The target is an FAD dependent oxidoreductase domain-containing protein from a Euryarchaeota archaeon.

Target sequence: MISIIGAGLKGLSCGLTLQNYGYSVKIIEERQEIGNPIRSPGWLTAPLDEDVMKLSKSFETSIGFSVRREWLERAFATKFTSNNGQIILKTRYQNDSPEVIDCTGYKSHYPGWPMSSKQNDEYCTWYGGLSLIDDLPHDFKINSINATSFCIERYDGLAECWANHPMKEPKKGWIEVMQGEHHKNIKMISATNSIEKGKRMATEYIQNK

Starting minibinder sequence: MKYLLEFENEDGERISVRYSDDSISIFDEDGNLLLSLEFDTNFFRDESEYIFRIIRRLVRYFLGRNFKITFRRSIS

Predicted starting complex, target first:
Amino acid sequence: MISIIGAGLKGLSCGLTLQNYGYSVKIIEERQEIGNPIRSPGWLTAPLDEDVMKLSKSFETSIGFSVRREWLERAFATKFTSNNGQIILKTRYQNDSPEVIDCTGYKSHYPGWPMSSKQNDEYCTWYGGLSLIDDLPHDFKINSINATSFCIERYDGLAECWANHPMKEPKKGWIEVMQGEHHKNIKMISATNSIEKGKRMATEYIQNK
Amino acid sequence: MKYLLEFENEDGERISVRYSDDSISIFDEDGNLLLSLEFDTNFFRDESEYIFRIIRRLVRYFLGRNFKITFRRSIS
């Protein structure tokens, strides 16, 4: 039995990868829910398996695939459970197994507060927000991206905006605000990057056994 | 103590939820397990309203926003 610490997208991806290699896996999460809903965008740079895309209601746009981050996390959890994986919430890891993988990422003890970390110049604060599509800040266009920001249409008809600098507010205000510490390279904040990181952690664990 | 809830959305899609003090399991209408979550048993001792909040979020994920409870009973 291999224990994964953290039920975010990275941990879920790691768990699925280990299951594909035939391992029995459990995921242990300190929080009461899967994922970390206010830290990372719902944006994929590459497609996933069709069943995951359907379960998460992901869809293609001109800048990649749009997905609600929490629905993607739950789609991965559904597959993990269907492969007899165990997810244990509101539980601290007790250091009671020699076979453990730490898949925790950026953390906050309170929702909405930025993670405190010692960073080199490669990391910065990313600011996220949800707005109505017809109320976007005037410096954003739906389904557009540049080196410092992007805006993508969501399944629910809202716009999800992210930038590595503070954003101007929509006229009616943000429906939801998000914030996280990520690498300044915009590709590294995508859900695709989290998934690939989880896969690499699993394969590296297997190689070093 | 264990409970069974059934939910249905406007399109007639249904799921069932079995829950207890330390677990939530969600099944499709054919009885296939969709999601199973376990919790520290002490978590729910004083937070019965909280488990319903979690269940509603999970039901919304599978059924969307417009759903209703169609069945409820204890099954311990």

All structures and binding outcomes here are computational predictions, and none comes from an assay.

Binder Leu35 rests against target Ala77, and binder Arg57 forms a salt bridge with target Glu33. How does a mutant with Leu35→Val and Arg57→Gln compare with the starting design?

Result: The pair is predicted to weaken binding, so the starting design remains the incumbent, the best so far. The mutant cannot be placed reliably on the target. Glutamine lacks the charge for a salt bridge and valine has less reach, so either swap could be responsible.

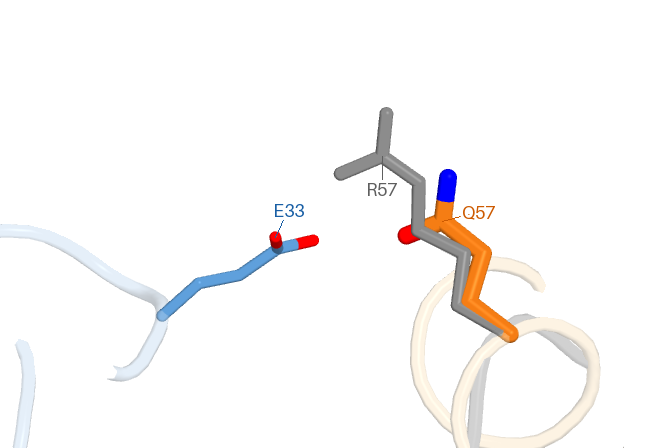
Arg57→Gln is shown beside target Glu33, with the old side chain gray, the new one orange and the target residue blue. In every panel, a dashed line is a polar contact in that particular model; only those that persist from model to model count as bonds in the text.

Next to binder Leu35, which contacts target Ala77, binder Ser36 grazes target Thr81 and Ile87. What follows from Leu35→Lys with Ser36→Lys?

Result: Predicted affinity decreases, and both swaps are dropped. No dependable model of the complex emerges, but a charged lysine plausibly suits the methyl group of target Ala77 less well than leucine does.

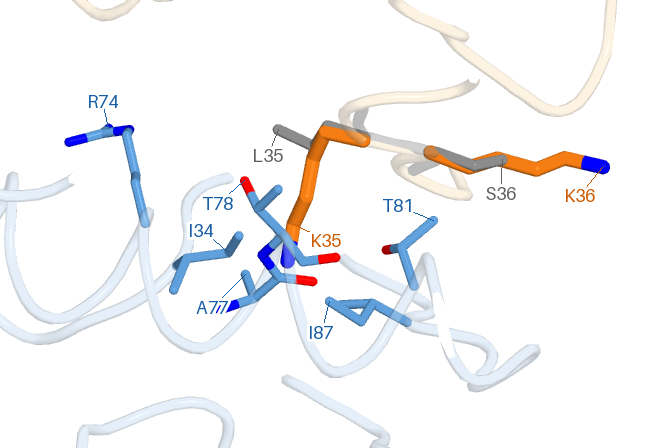
Leu35→Lys and Ser36→Lys are shown with target Ile34, Arg74, Ala77, Thr78, Thr81 and Ile87.

Binder Leu33, in a loop, leans on target Thr81, while binder Leu34, in the following strand, just reaches target Thr78 and Thr81. What do Leu33→Phe and Leu34→Met do?

Result: They are predicted to be deleterious, and the incumbent stays. The binding geometry is uncertain. Both new residues are nonpolar, which suggests a problem of size or shape.

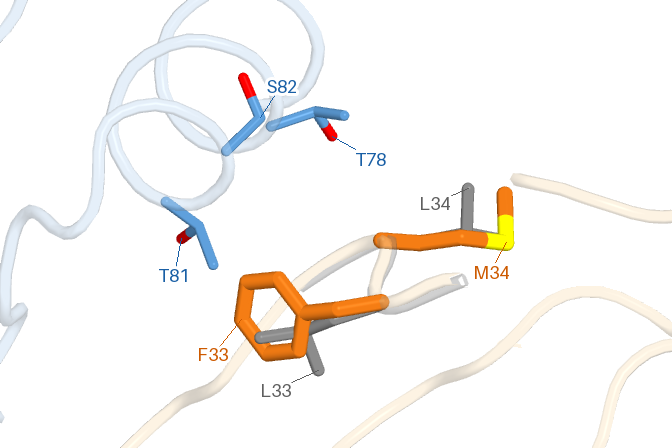
Leu33→Phe and Leu34→Met appear with target Thr78, Thr81 and Ser82.

Asp40, in a binder loop, makes only glancing contact with target Leu89, Lys90 and Thr91. How does the charge reversal Asp40→Arg fare?

Result: Predicted affinity increases, and this mutant becomes the incumbent. Arg40 forms a backbone-to-backbone hydrogen bond with target Leu89 and lies against target Lys90, although binder Arg57 loses its packing against target Glu33. Since arginine and lysine are both positive, the gain probably comes from backbone pairing and side-chain packing.

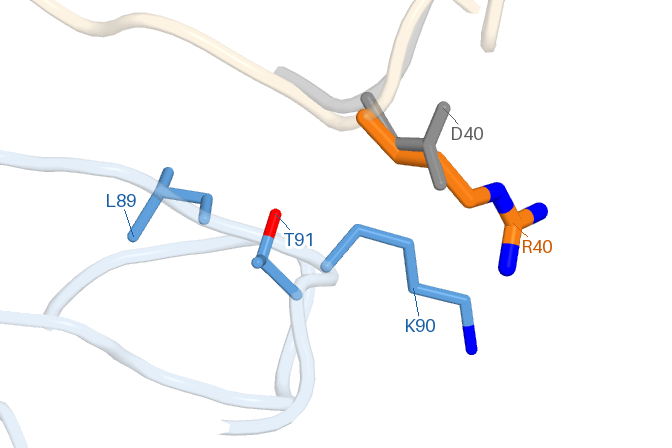
Asp40→Arg is shown with target Leu89, Lys90 and Thr91.

In the binder's fourth strand, Leu35 meets target Ala77, and Phe39 sits against target Gln32 and Leu89. What happens with Leu35→Val and Phe39→Arg?

Result: This mutant is predicted to weaken binding greatly and is discarded. Its position on the target is unresolved. Replacing an aromatic ring with a charge beside target Leu89 may be costly, but the valine could also contribute.

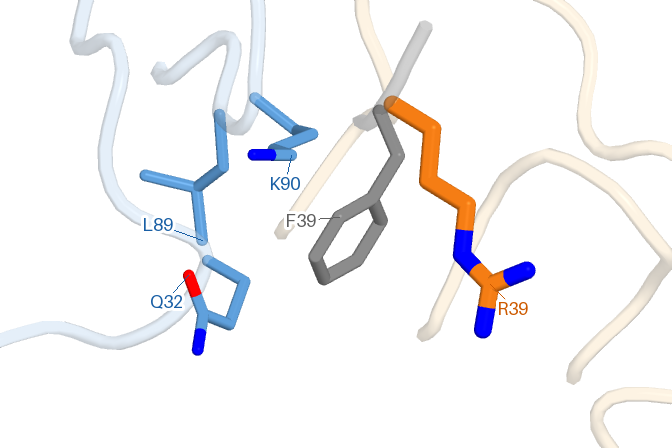
Phe39→Arg appears with target Gln32, Leu89 and Lys90.

Tyr61, on the binder's first helix, contacts target Trp71 and Arg74 and hydrogen-bonds to the backbone of target Ala75. What is the effect of Tyr61→Phe?

Result: The swap is predicted to strengthen binding greatly and is carried forward. Phe61 gives up the hydrogen bond but nestles among Leu55, Trp71, Arg74 and Ala75 on the target's helices. This site seems to prefer a wholly nonpolar ring, perhaps because burying the hydroxyl costs more than its hydrogen bond repays.

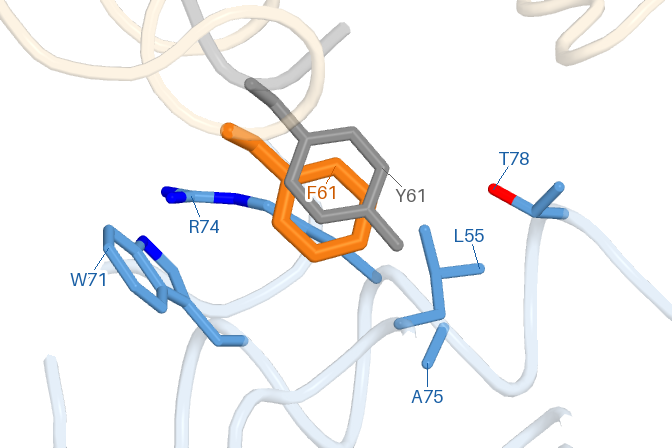
Tyr61→Phe is shown among target Leu55, Trp71, Arg74, Ala75 and Thr78.

Binder Glu38 pairs its backbone with target Ile87 and Leu89, touches target Ile88, and both touches and hydrogen-bonds to target Gln86. Binder Phe62 rests on target Thr78. How do Glu38→Asp and Phe62→Tyr fare?

Result: Predicted affinity decreases sharply, so neither is kept. No trustworthy placement is available to explain why. Aspartate is shorter and generally less suited to strands, while tyrosine adds a hydroxyl that may be awkward to bury.

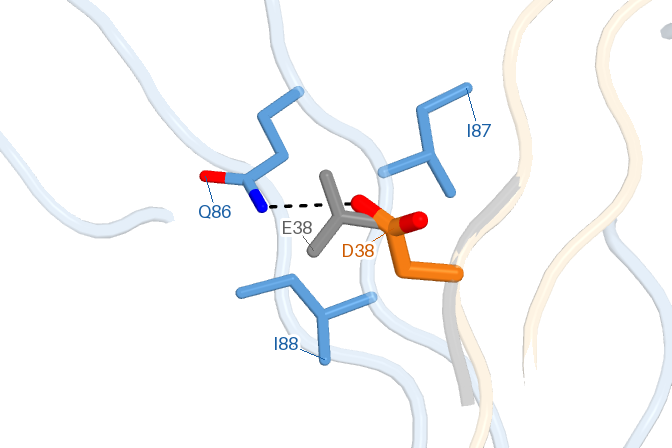
Glu38→Asp appears beside target Gln86, Ile87 and Ile88.

Binder Glu38 lies along the target from Gln86 to Leu89, whereas Ser74, in the binder's fifth strand, has no lasting target contact. What comes of Glu38→Gln with Ser74→Arg?

Result: The pair is predicted to be beneficial, and both swaps enter the incumbent. Gln38 keeps the backbone pairing and the contact with target Ile88 but lets go of target Gln86, and binder Arg74 finds no steady partner. One like-charge approach disappears, between binder Arg60 and target Arg68, while another appears, between binder Arg40 and target Lys90. These contacts do not clearly explain the gain, and neither swap can be credited alone.

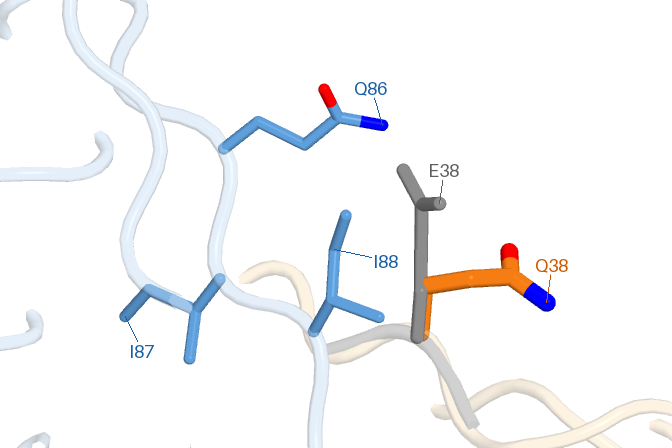
Glu38→Gln is shown with target Gln86, Ile87 and Ile88.

Leu37, in the binder's fourth strand, presses against target Ile87 and Leu89. What does Leu37→Ile do?

Result: It is predicted to weaken binding, so leucine stays. Ile37 reaches target Leu89 but no longer Ile87. Branching closer to the backbone probably fits this nonpolar patch less well.

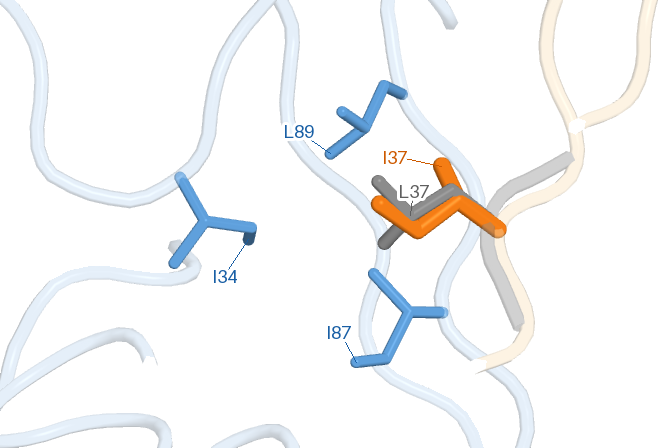
Leu37→Ile appears with target Ile34, Ile87 and Leu89.

Binder loop residues Phe44 and Arg45 make no consistent contact with the target. What happens with Phe44→Ile and Arg45→Asp?

Result: Predicted affinity decreases, and the incumbent stands. Neither new residue engages the target, but nearby contacts rearrange. Target Lys90 gains contact with binder Phe39 and a backbone hydrogen bond with binder Thr41. Binder Arg40 moves from target Lys90 to Thr91, and binder Gln38 stops packing against target Ile88. The loop may therefore help position its neighbors.

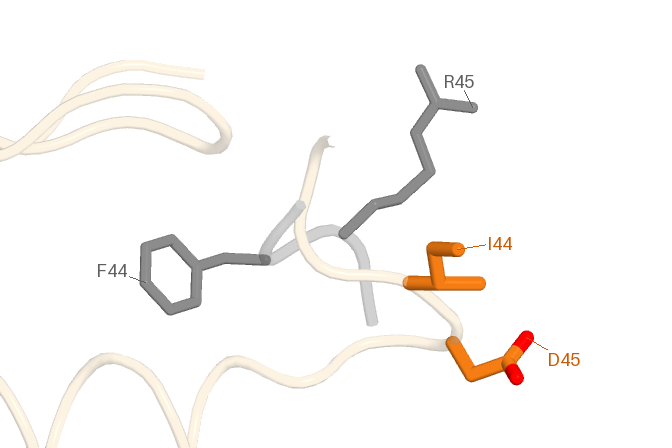
Phe44→Ile and Arg45→Asp are shown, with no target residue near enough to draw.

Ile55, on the binder's first helix, has no steady partner on the target. How does Ile55→Ser fare?

Result: The swap is predicted to be deleterious and is dropped. Ser55 also stays off the interface. Binder Gln38 and Ile54 gain contacts with target Gln86 and Gln32, respectively, but packing is lost between binder Phe39 and Phe43 and target Gln32, and between binder Arg40 and target Lys90. Isoleucine may support the binder's fold in a way that small, polar serine cannot.

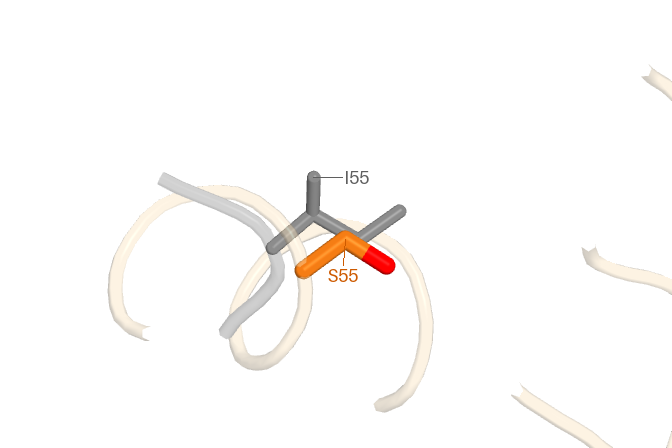
Ile55→Ser is shown, with no target residue in drawing range.

Glu6 and Arg72, in the binder's first and fifth strands, both lack stable target contacts. What follows from Glu6→Val with Arg72→Lys?

Result: Together they are predicted to weaken binding, and neither is retained. The new residues also lack target partners, so the contacts leave the loss unexplained.

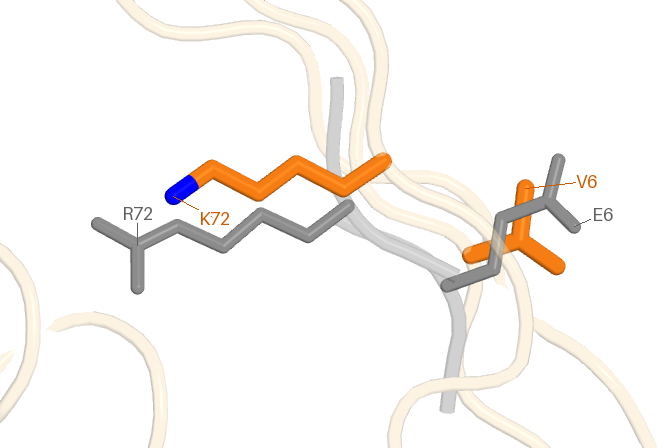
Glu6→Val and Arg72→Lys appear without any nearby target residue.

Thr70, also in the binder's fifth strand, has no persistent target contact. What is the effect of Thr70→Ile?

Result: It is predicted to be neutral, and the incumbent is unchanged. Binder Arg60 comes near the like-charged target Arg68 again, but Ile70 stays outside the interface, which probably explains the tolerance.

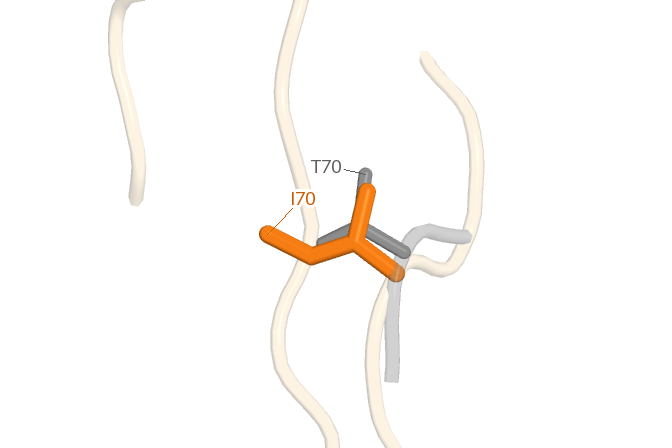
Thr70→Ile is shown, with no target residue close by.

In the incumbent, binder Ser36 makes a backbone hydrogen bond to target Thr81. What does Ser36→Lys do on its own?

Result: Predicted affinity is about the same, and serine stays. Lys36 keeps the hydrogen bond, as might be expected of a backbone interaction. This points to Leu35→Lys as the likelier problem in the earlier double-lysine mutant, although the incumbent has changed since then.

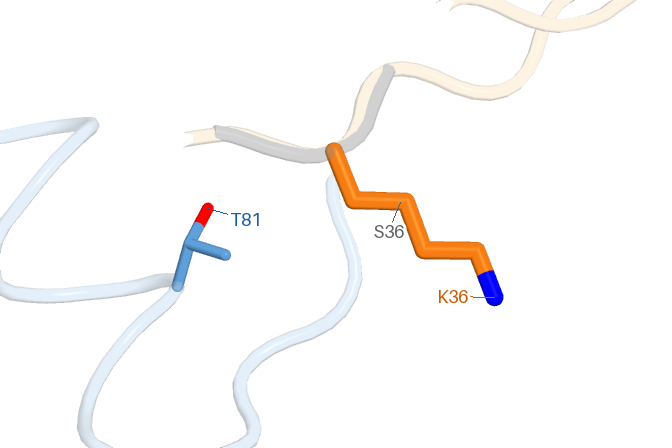
Ser36→Lys appears beside target Thr81.

Binder Leu37 covers target Ile87 and Leu89, and Ile54, on the binder's first helix, touches target Glu33. How do Leu37→Thr and Ile54→Gln fare?

Result: The pair is predicted to be strongly deleterious and is rejected. Thr37 keeps both partners and Gln54 hydrogen-bonds to the backbone of target Gln32, but the binder shifts. Despite new contacts with target Ile34, Thr78 and Lys90, binder Arg40 loses its backbone bond to target Leu89, and binder Phe39 leaves target Gln32. The added hydrogen bonds apparently cannot make up for the original nonpolar fit.

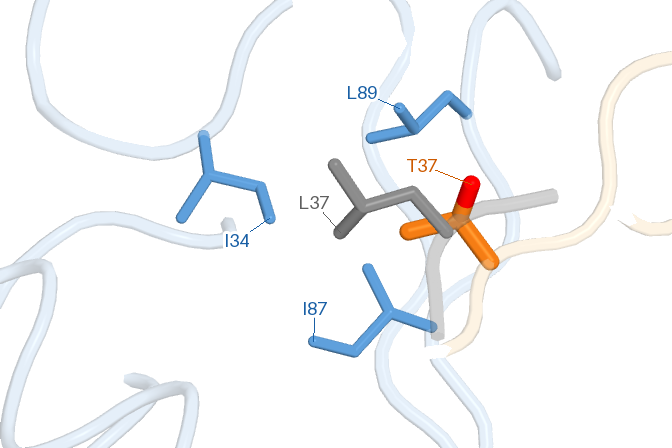
Leu37→Thr is shown with target Ile34, Ile87 and Leu89.

Phe62, on the binder's first helix, lies against target Leu55 and Thr78. What happens with Phe62→His?

Result: Predicted affinity decreases greatly, so phenylalanine stays. His62 trades both contacts for a hydrogen bond to target Arg74. Binder Leu33 also parts from target Thr81, and target Gln32 loses its packing with binder Phe39 and its hydrogen bond with binder Tyr50. The smaller, more polar ring probably fills this site poorly.

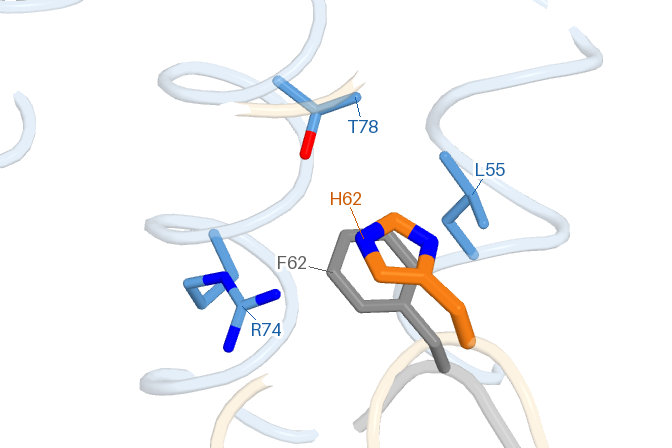
Phe62→His appears with target Leu55, Arg74 and Thr78.

The best design overall carries Glu38→Gln, Asp40→Arg, Tyr61→Phe and Ser74→Arg. It is predicted to bind far more strongly than the starting design, and its interface is modelled with confidence.

Final sequence: MKYLLEFENEDGERISVRYSDDSISIFDEDGNLLLSLQFRTNFFRDESEYIFRIIRRLVRFFLGRNFKITFRRRIS

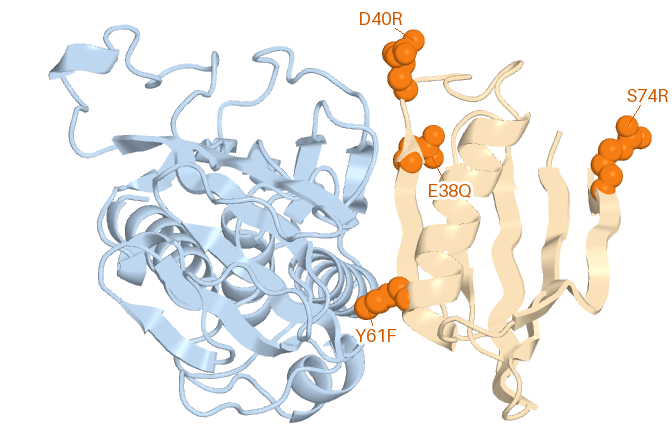
The whole final complex is shown with the target pale blue, the binder pale orange and the side chains that differ from the start as orange spheres.

Against this target, the predictions favor nonpolar aromatic rings at binder positions 61 and 62, facing the helical patch of target Leu55, Trp71, Arg74, Ala75 and Thr78. They also favor backbone pairing with target Ile87 and Leu89, made by binder Gln38 and Arg40, though the glutamine's benefit is seen only alongside binder Arg74. Leucine is preferred at binder position 37, where it spans those same target residues.

Less direct evidence supports keeping nonpolar binder Leu33, Leu35 and Phe39 against target Thr81, Ala77 and Leu89, respectively. The favored model also holds target Gln32 with the aromatic binder residues Phe39, Phe43 and Tyr50, and target Glu33 with nonpolar binder Ile54 and positive binder Arg57. Binder position 36 tolerates lysine, and position 70 isoleucine.

The predictions disfavor more polar rings at binder positions 61 and 62, branching near the backbone at 37 and, more tentatively, charges at 35 and 39. They also argue for care with residues such as binder Ile55, which can matter without touching the target.